The target is a bacterial HEPN domain-containing protein. Its binding site is a mostly helical surface bordered by loops, where hydrophobic side chains lie among polar and charged ones.

Target sequence: MDEQTIELAKYRIEKAREELQAAKYLLEKDIIKSALSSSYYSIFHSARALLVFKKLDSKKHSGVISFFNKEYVKMGLIDEKAKDILTKAFQIRVESDYVDFYVASIEEAKEQINNAEFFLNEILSFIKNHYNIGL

The starting design, an 89-residue minibinder: MSFDELKELMLEKIEDILDPEEKEEFKENFEEKKEKYGDKMLEIAEEYKKSGDEDADDDFFALLILITGANSTIMDKYLEKREKAKKKQ

Predicted structure:
């Protein structure tokens, strides 16, 4: 595995960690909508970090979701639960961005933060076990 | 554009992967979400039209998710359609 691939994956994982920490802080301050947004971006950057190892990327959220599903979930390498977490997080982001009176509960934000943490840990575990790289 | 025009535009994109029951389910969901989201659906549709090709896919993806839900059978079939199209390239 070349050094540039590993460094780019590291950068994207660090972004995912930053967004997860931000989501937790925002929830503590009852800034629910922003906590949901940061939870999504943690998941998104985690998925993009994994895609680096197959030299795949997309400017579009739907492209990242399609590559992740095709190359890892449909191949039986990563559990379908991870795909469901990624698509649900995108739905919540869309609803949050496009519905003026979108109201999210603290419980919903807690669930999405837990999902983001689970997703990040699954990606890190997979990269370690499959590619022998600790990020 | 009108809501009827949006419904037909969306159906044109996905009807080839839907069975008759799924097509009816989409139409019912469309009417329900039209009441819930109103003008926001048309705003997303306008952004989709501006993009003009594959780059508009996030806007269409967003419309479809709002109408059918992220984990619906229709969304799964749409993702499969996209995956197959990428293989042909």
């Amino acid at each position: 595995m070349d050094e540039q691939t590993i460094e780019l994956a590291k950068y994207r994982i660090e972004k995912a960690r930053e967004e997860l920490q931000a989501a937790k802080y925002l929830l503590e301050k009852d800034i629910i909508k922003s906590a949901l947004s940061s939870s999504y971006y943690s998941i998104f950057h985690s998925a993009r970090a994994l895609l680096v190892f197959k030299k795949l990327d997309s400017k579009k959220h739907s492209g990242v979701i399609s590559f992740f599903n095709k190359e890892y979930v449909k191949m039986g390498l990563i559990d379908e639960k991870a795909k469901d977490i990624l698509t649900k997080a995108f739905q919540i982001r869309v609803e949050s961005d496009y519905v003026d009176f979108y109201v999210a509960s603290i419980e919903e934000a807690k669930e999405q933060i837990n999902n983001a943490e689970f997703f990040l840990n699954e990606i890190l575990s997979f990269i370690k076990n499959h590619y022998n790289i600790g990020l | 554009m009108s809501f009827d025009e949006l419904k037909e535009l969306m159906l044109e994109k996905i009807e080839d992967i839907l069975d008759p029951e799924e097509k009816e389910e989409f139409k019912e969901n469309f009417e329900e979400k039209k009441e819930k989201y109103g003008d926001k659906m048309l705003e997303i549709a306008e952004e989709y039209k501006k993009s003009g090709d594959e780059d508009a896919d996030d806007d269409f993806f967003a419309l479809l998710i709002l109408i059918t839900g992220a984990n619906s059978t229709i969304m799964d079939k749409y993702l499969e359609k996209r995956e197959k199209a990428k293989k042909k390239q």

Binder helix 4 lies against target F90, Q91 and V94, and the loop before it meets target K60, H61 and S62. Helices 2 and 3 reach target V99 and Y98, while helix 5 forms salt bridges with target K74 and K83. All structures and binding outcomes here are computed predictions, not laboratory measurements. Each round makes substitutions in the best binder so far, called the template.

## Round 1: I44V, D57G, I65T, L66V

Adding I44V, D57G, I65T and L66V to the binder should make predicted binding tighter. On helix 4, V66 keeps leucine's contacts with target V94 and E95 and adds Y98, while T65 still meets target F90 and Q91. Binder V44 stays against target Y98, and loop residue G57 gives up a faint touch on target S62. Smaller side chains may let the helices settle better, but no substitution can be credited alone. All four are carried forward.

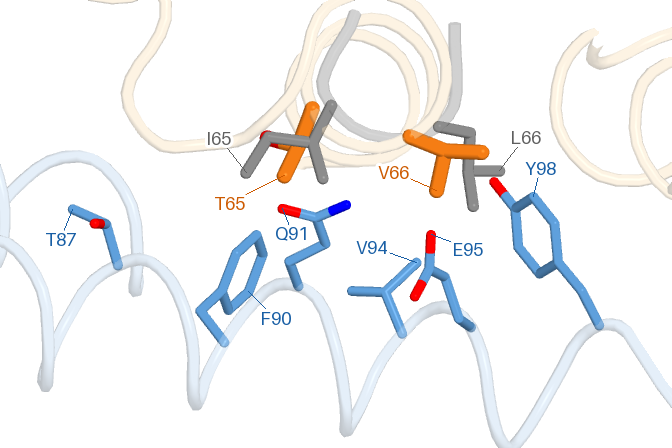
L66V and I65T near target F90, Q91, V94 and Y98, with old side chains gray, new ones orange and target residues blue. Each close-up shows one of several predicted models, with close polar atoms joined by dashes; a bond that most other predictions lack is treated as absent in the text.

## Round 2: K40M, V66I

In simulations of the complex, the variant with K40M and V66I is predicted to bind far less favorably than the template. Methionine on helix 3 rests on target Y98 as lysine does, but binder I66 and Y37 lose that ring, and T65 loses target F90. Isoleucine's extra carbon may disturb a close fit, although K40M could also contribute. The template stays.

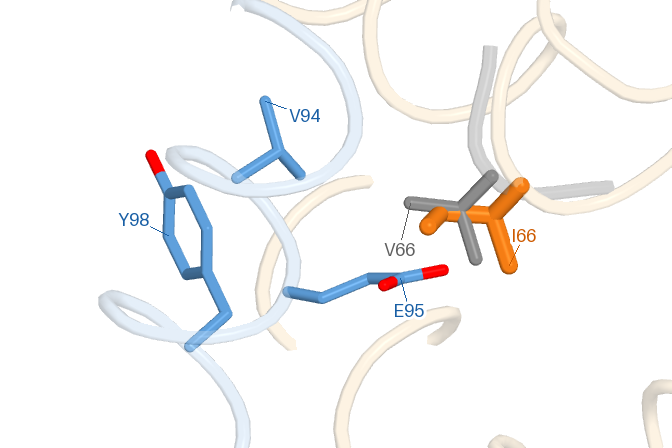
V66I beside target V94, E95 and Y98.

## Round 3: D55T, F61Y

If we introduce D55T and F61Y, we expect much looser binding. In the template, loop residue D55 grazes target K60, and F61 on helix 4 sits against target S62, I65 and F90. Burying a hydroxyl in that largely nonpolar spot could be costly, but the variant cannot be placed reliably, so its contacts are unknown. Neither substitution is kept.

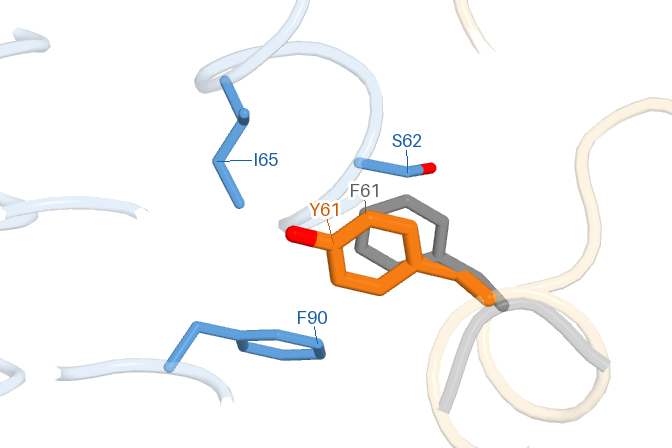
F61Y laid onto the template's pose, with target S62, I65 and F90.

## Round 4: A70G

Adding A70G is expected to make binding much weaker. In the loop after helix 4, A70 touches target T87 and Q91, and its backbone hydrogen-bonds to Q91. Glycine removes the methyl group and frees the backbone, which may be why no dependable binding position emerges in this template. Alanine stays.

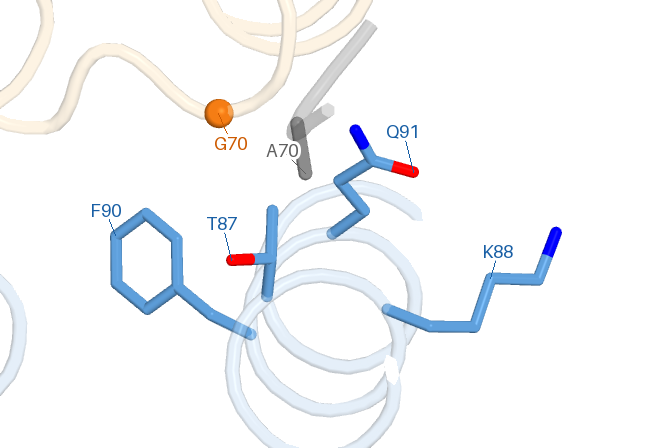
A70G near target T87, K88, F90 and Q91.

## Round 5: K40N, A56P, L79Y, E80A

In simulations, the variant with K40N, A56P, L79Y and E80A is predicted to bind less favorably than the template. On helix 5, Y79 spreads over target S62, G63 and S66, where leucine makes only light contact, and A80 loses a slight touch on target K74. Binder N40 hydrogen-bonds to the backbone of target Y98, and P56 still skims target K60. Meanwhile, binder A70 and N71 lose hydrogen bonds to target Q91 and T87. The cause cannot be singled out, and the set is dropped.

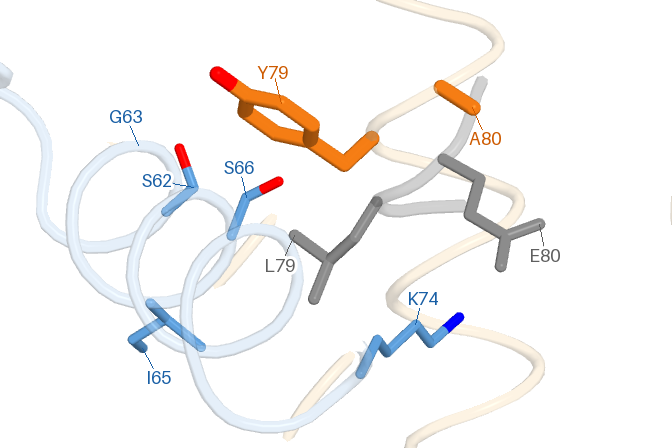
L79Y and E80A with target S62, G63, S66 and K74.

## Round 6: D76Y, R82N

If we introduce D76Y and R82N, the prediction is looser binding. Y76 lies against target N69 and K83 but cannot form aspartate's salt bridge to K83, and the shorter N82 loses arginine's hydrogen bond to target S62. Packing seems a poor replacement for these polar links from helix 5. The template is unchanged.

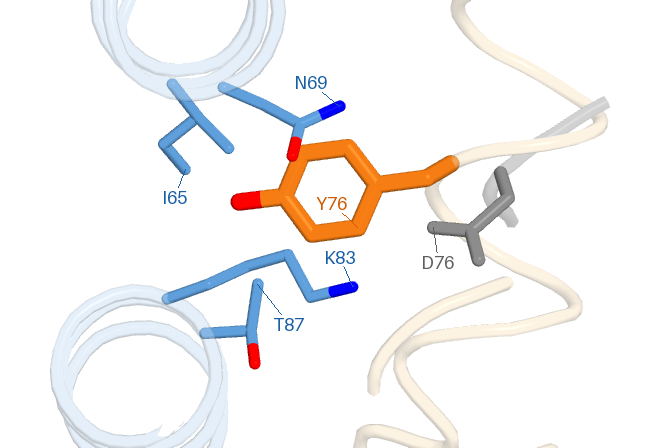
D76Y among target I65, N69, K83 and T87.

## Round 7: Y37L

Adding Y37L should make modelled binding tighter. Tyrosine on helix 2 contacts target E95, Y98 and V99, hydrogen-bonding to E95, whereas leucine touches only Y98. Binder K33 now forms a salt bridge with target E95, perhaps because leucine leaves it room. The loop hydrogen bonds lost in round 5 disappear here too, so they appear dispensable. L37 joins the template.

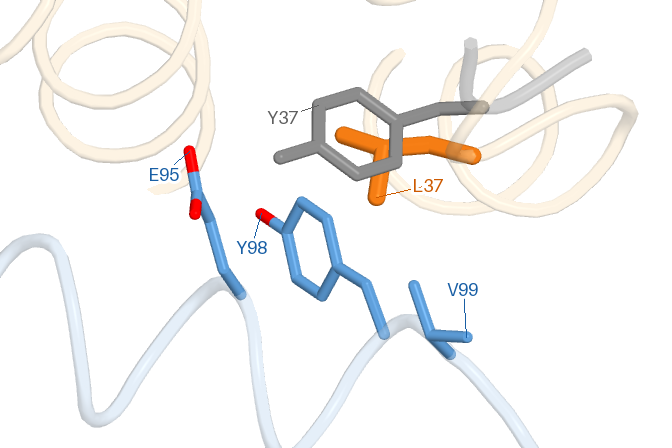
Y37L beside target E95, Y98 and V99.

## Round 8: A70G

In simulations, the A70G variant is computed to bind far less favorably than the updated template and is set aside. Alanine still rests on target T87 and Q91, while the glycine variant has no reliable placement. With the backbone hydrogen bond already absent, lost packing or added flexibility is the likelier cause.

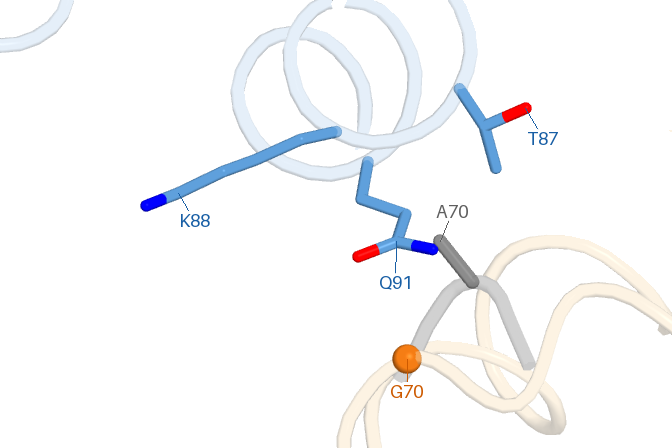
A70G with target T87, K88 and Q91.

## Round 9: N71D

If we introduce N71D, we expect much looser binding. Neither side chain at this loop position holds a steady contact with the target, yet the binder shifts. The added negative charge may matter, but direct contacts do not explain the result. Asparagine stays.

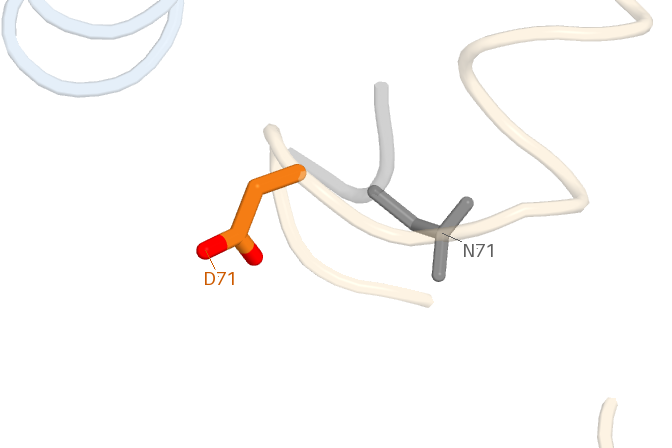
N71D, with no target residue close enough to draw.

## Round 10: D55E

Adding D55E is predicted to make binding much weaker. Aspartate only brushes target K60, and the binder's loop keeps its charge with glutamate, yet the variant's placement becomes uncertain. The shorter side chain may help shape this loop, and it is retained.

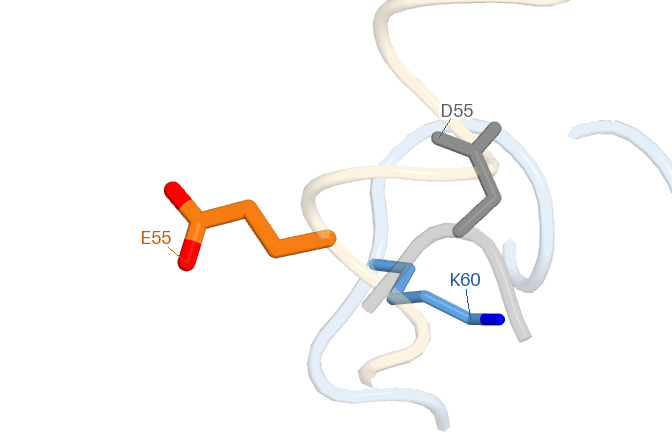
D55E laid onto the template's pose, near target K60.

## Round 11: A62W

In simulations, the A62W variant is predicted to bind far less favorably than the template. Tryptophan keeps alanine's contact with target V94 and also reaches Y98. Extra contact need not mean a better fit, since the large ring probably crowds the face of helix 4. It is not kept.

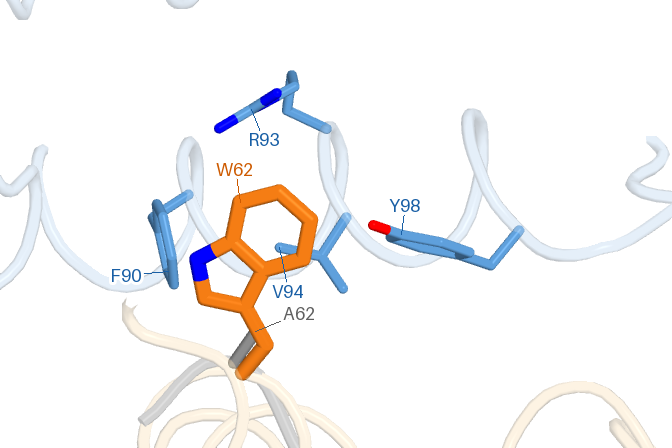
A62W among target F90, R93, V94 and Y98.

## Round 12: M75V

If we introduce M75V, the prediction is tighter binding. Methionine on helix 5 makes no lasting target contact, whereas valine lightly touches target T87, and binder A70 gains target K88. The compact, branched side chain may help seat the neighboring loop. V75 is carried forward.

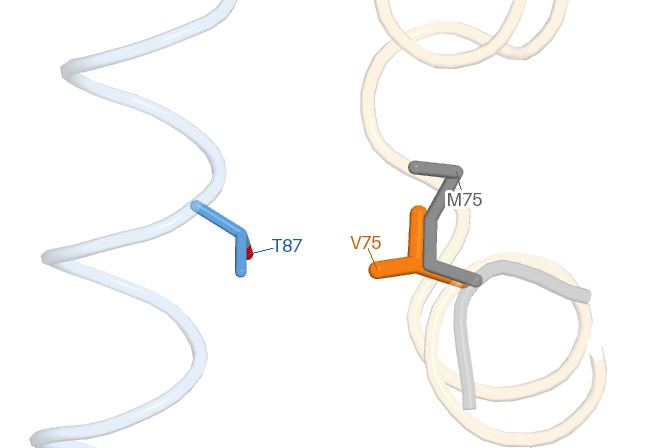
M75V beside target T87.

## Round 13: D55Y, A56D, L79H, E83Q

Adding D55Y, A56D, L79H and E83Q is expected to make binding much weaker. On helix 5, H79 adds contact with target I65, and Q83 hydrogen-bonds to target S66, but E80 loses its salt bridge to target K74. In the loop, Y55 leaves target K60, D56 only grazes target K60 and S62, and E54 loses its backbone hydrogen bond to that lysine. The losses may outweigh the gains, and the template stays.

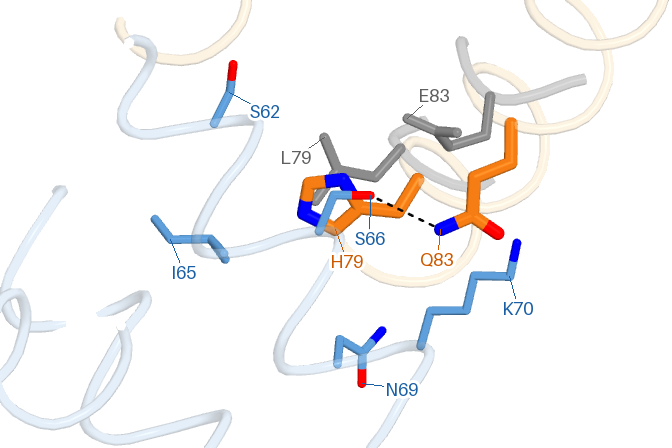
L79H and E83Q near target I65, S66, N69 and K70.

## Round 14: D59P, A70G

In simulations, the variant with D59P and A70G is predicted to bind more favorably than the template. Position 59 has no steady target contact before or after, and G70 touches target T87, K88 and Q91 more lightly than alanine. Binder S72 trades a hydrogen bond to target K83 for packing against K83 and T87.

Proline may stabilize the start of helix 4. However, D59P is not tested alone, and V75 is also new since rounds 4 and 8, so either could explain why glycine is now accommodated. Both substitutions enter the template.

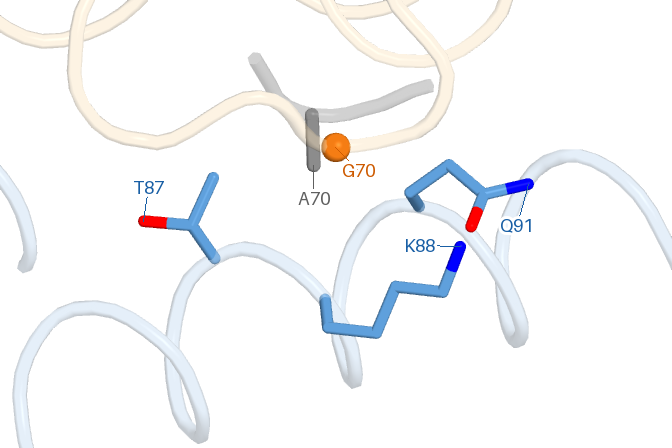
A70G beside target T87, K88 and Q91.

## Round 15: E83Y

If we introduce E83Y, we expect much looser binding. Glutamate on helix 5 hardly reaches target S66, while tyrosine covers target S66, F67, K70 and E71 and hydrogen-bonds to E71. The binder shifts, however, and helix 2 loses contacts with target E95 and Y98. A gain at one edge apparently costs the other, so glutamate stays.

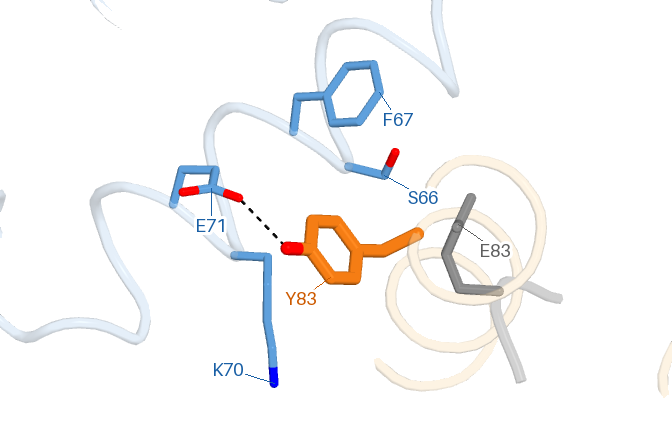
E83Y with target S66, F67, K70 and E71.

## Round 16: E54D, A62P, G69L, E80I

Adding E54D, A62P, G69L and E80I should make predicted binding much weaker. Binder D54 touches target K59 and K60 but loses the backbone hydrogen bond, and I80 gives up the salt bridge to target K74. L69 keeps its backbone bond to target K88. P62 presses on target V94 and may distort helix 4. The effects cannot be separated, and none of the four is kept.

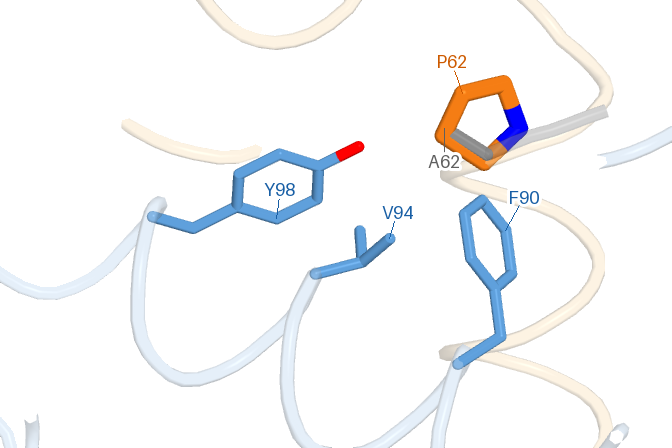
A62P near target F90, V94 and Y98.

## What the target wants

The best design comes from round 14. It carries Y37L, I44V, D57G, D59P, I65T, L66V, A70G and M75V, and is predicted to bind far better than the start, with a confidently modelled interface.

Final sequence: MSFDELKELMLEKIEDILDPEEKEEFKENFEEKKEKLGDKMLEVAEEYKKSGDEDAGDPFFALLTVITGGNSTIVDKYLEKREKAKKKQ

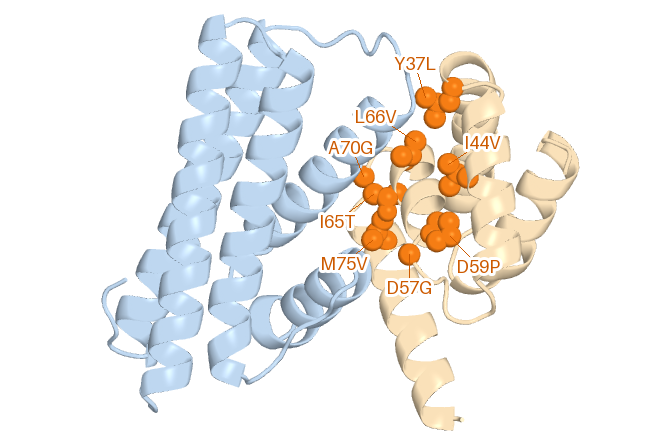
The final complex, with the target pale blue, the binder pale orange and changed side chains as orange spheres.

The predictions favor a compact face on helix 4, with F61 against target I65 and F90, a small residue at 62, and T65 and V66 over target F90, Q91 and V94. Binder L37, K40 and V44 gather around target Y98, and V75 meets target T87.

Polar links surround this core. Binder D58 and R82 hydrogen-bond to target S62, and the backbone at binder 54 and 69 engages target K60 and K88. Binder K33 and K36 pair with target E95, while acidic D76 and E80 pair with target K83 and K74.

The predictions disfavor bulky aromatics at binder 62 and 83, even when they add contacts, and sets of substitutions that remove helix 5's salt bridges. They also favor keeping binder D55 and N71, although these loop residues scarcely touch the target, and they support glycine at 70 only in the design that also has P59 and V75.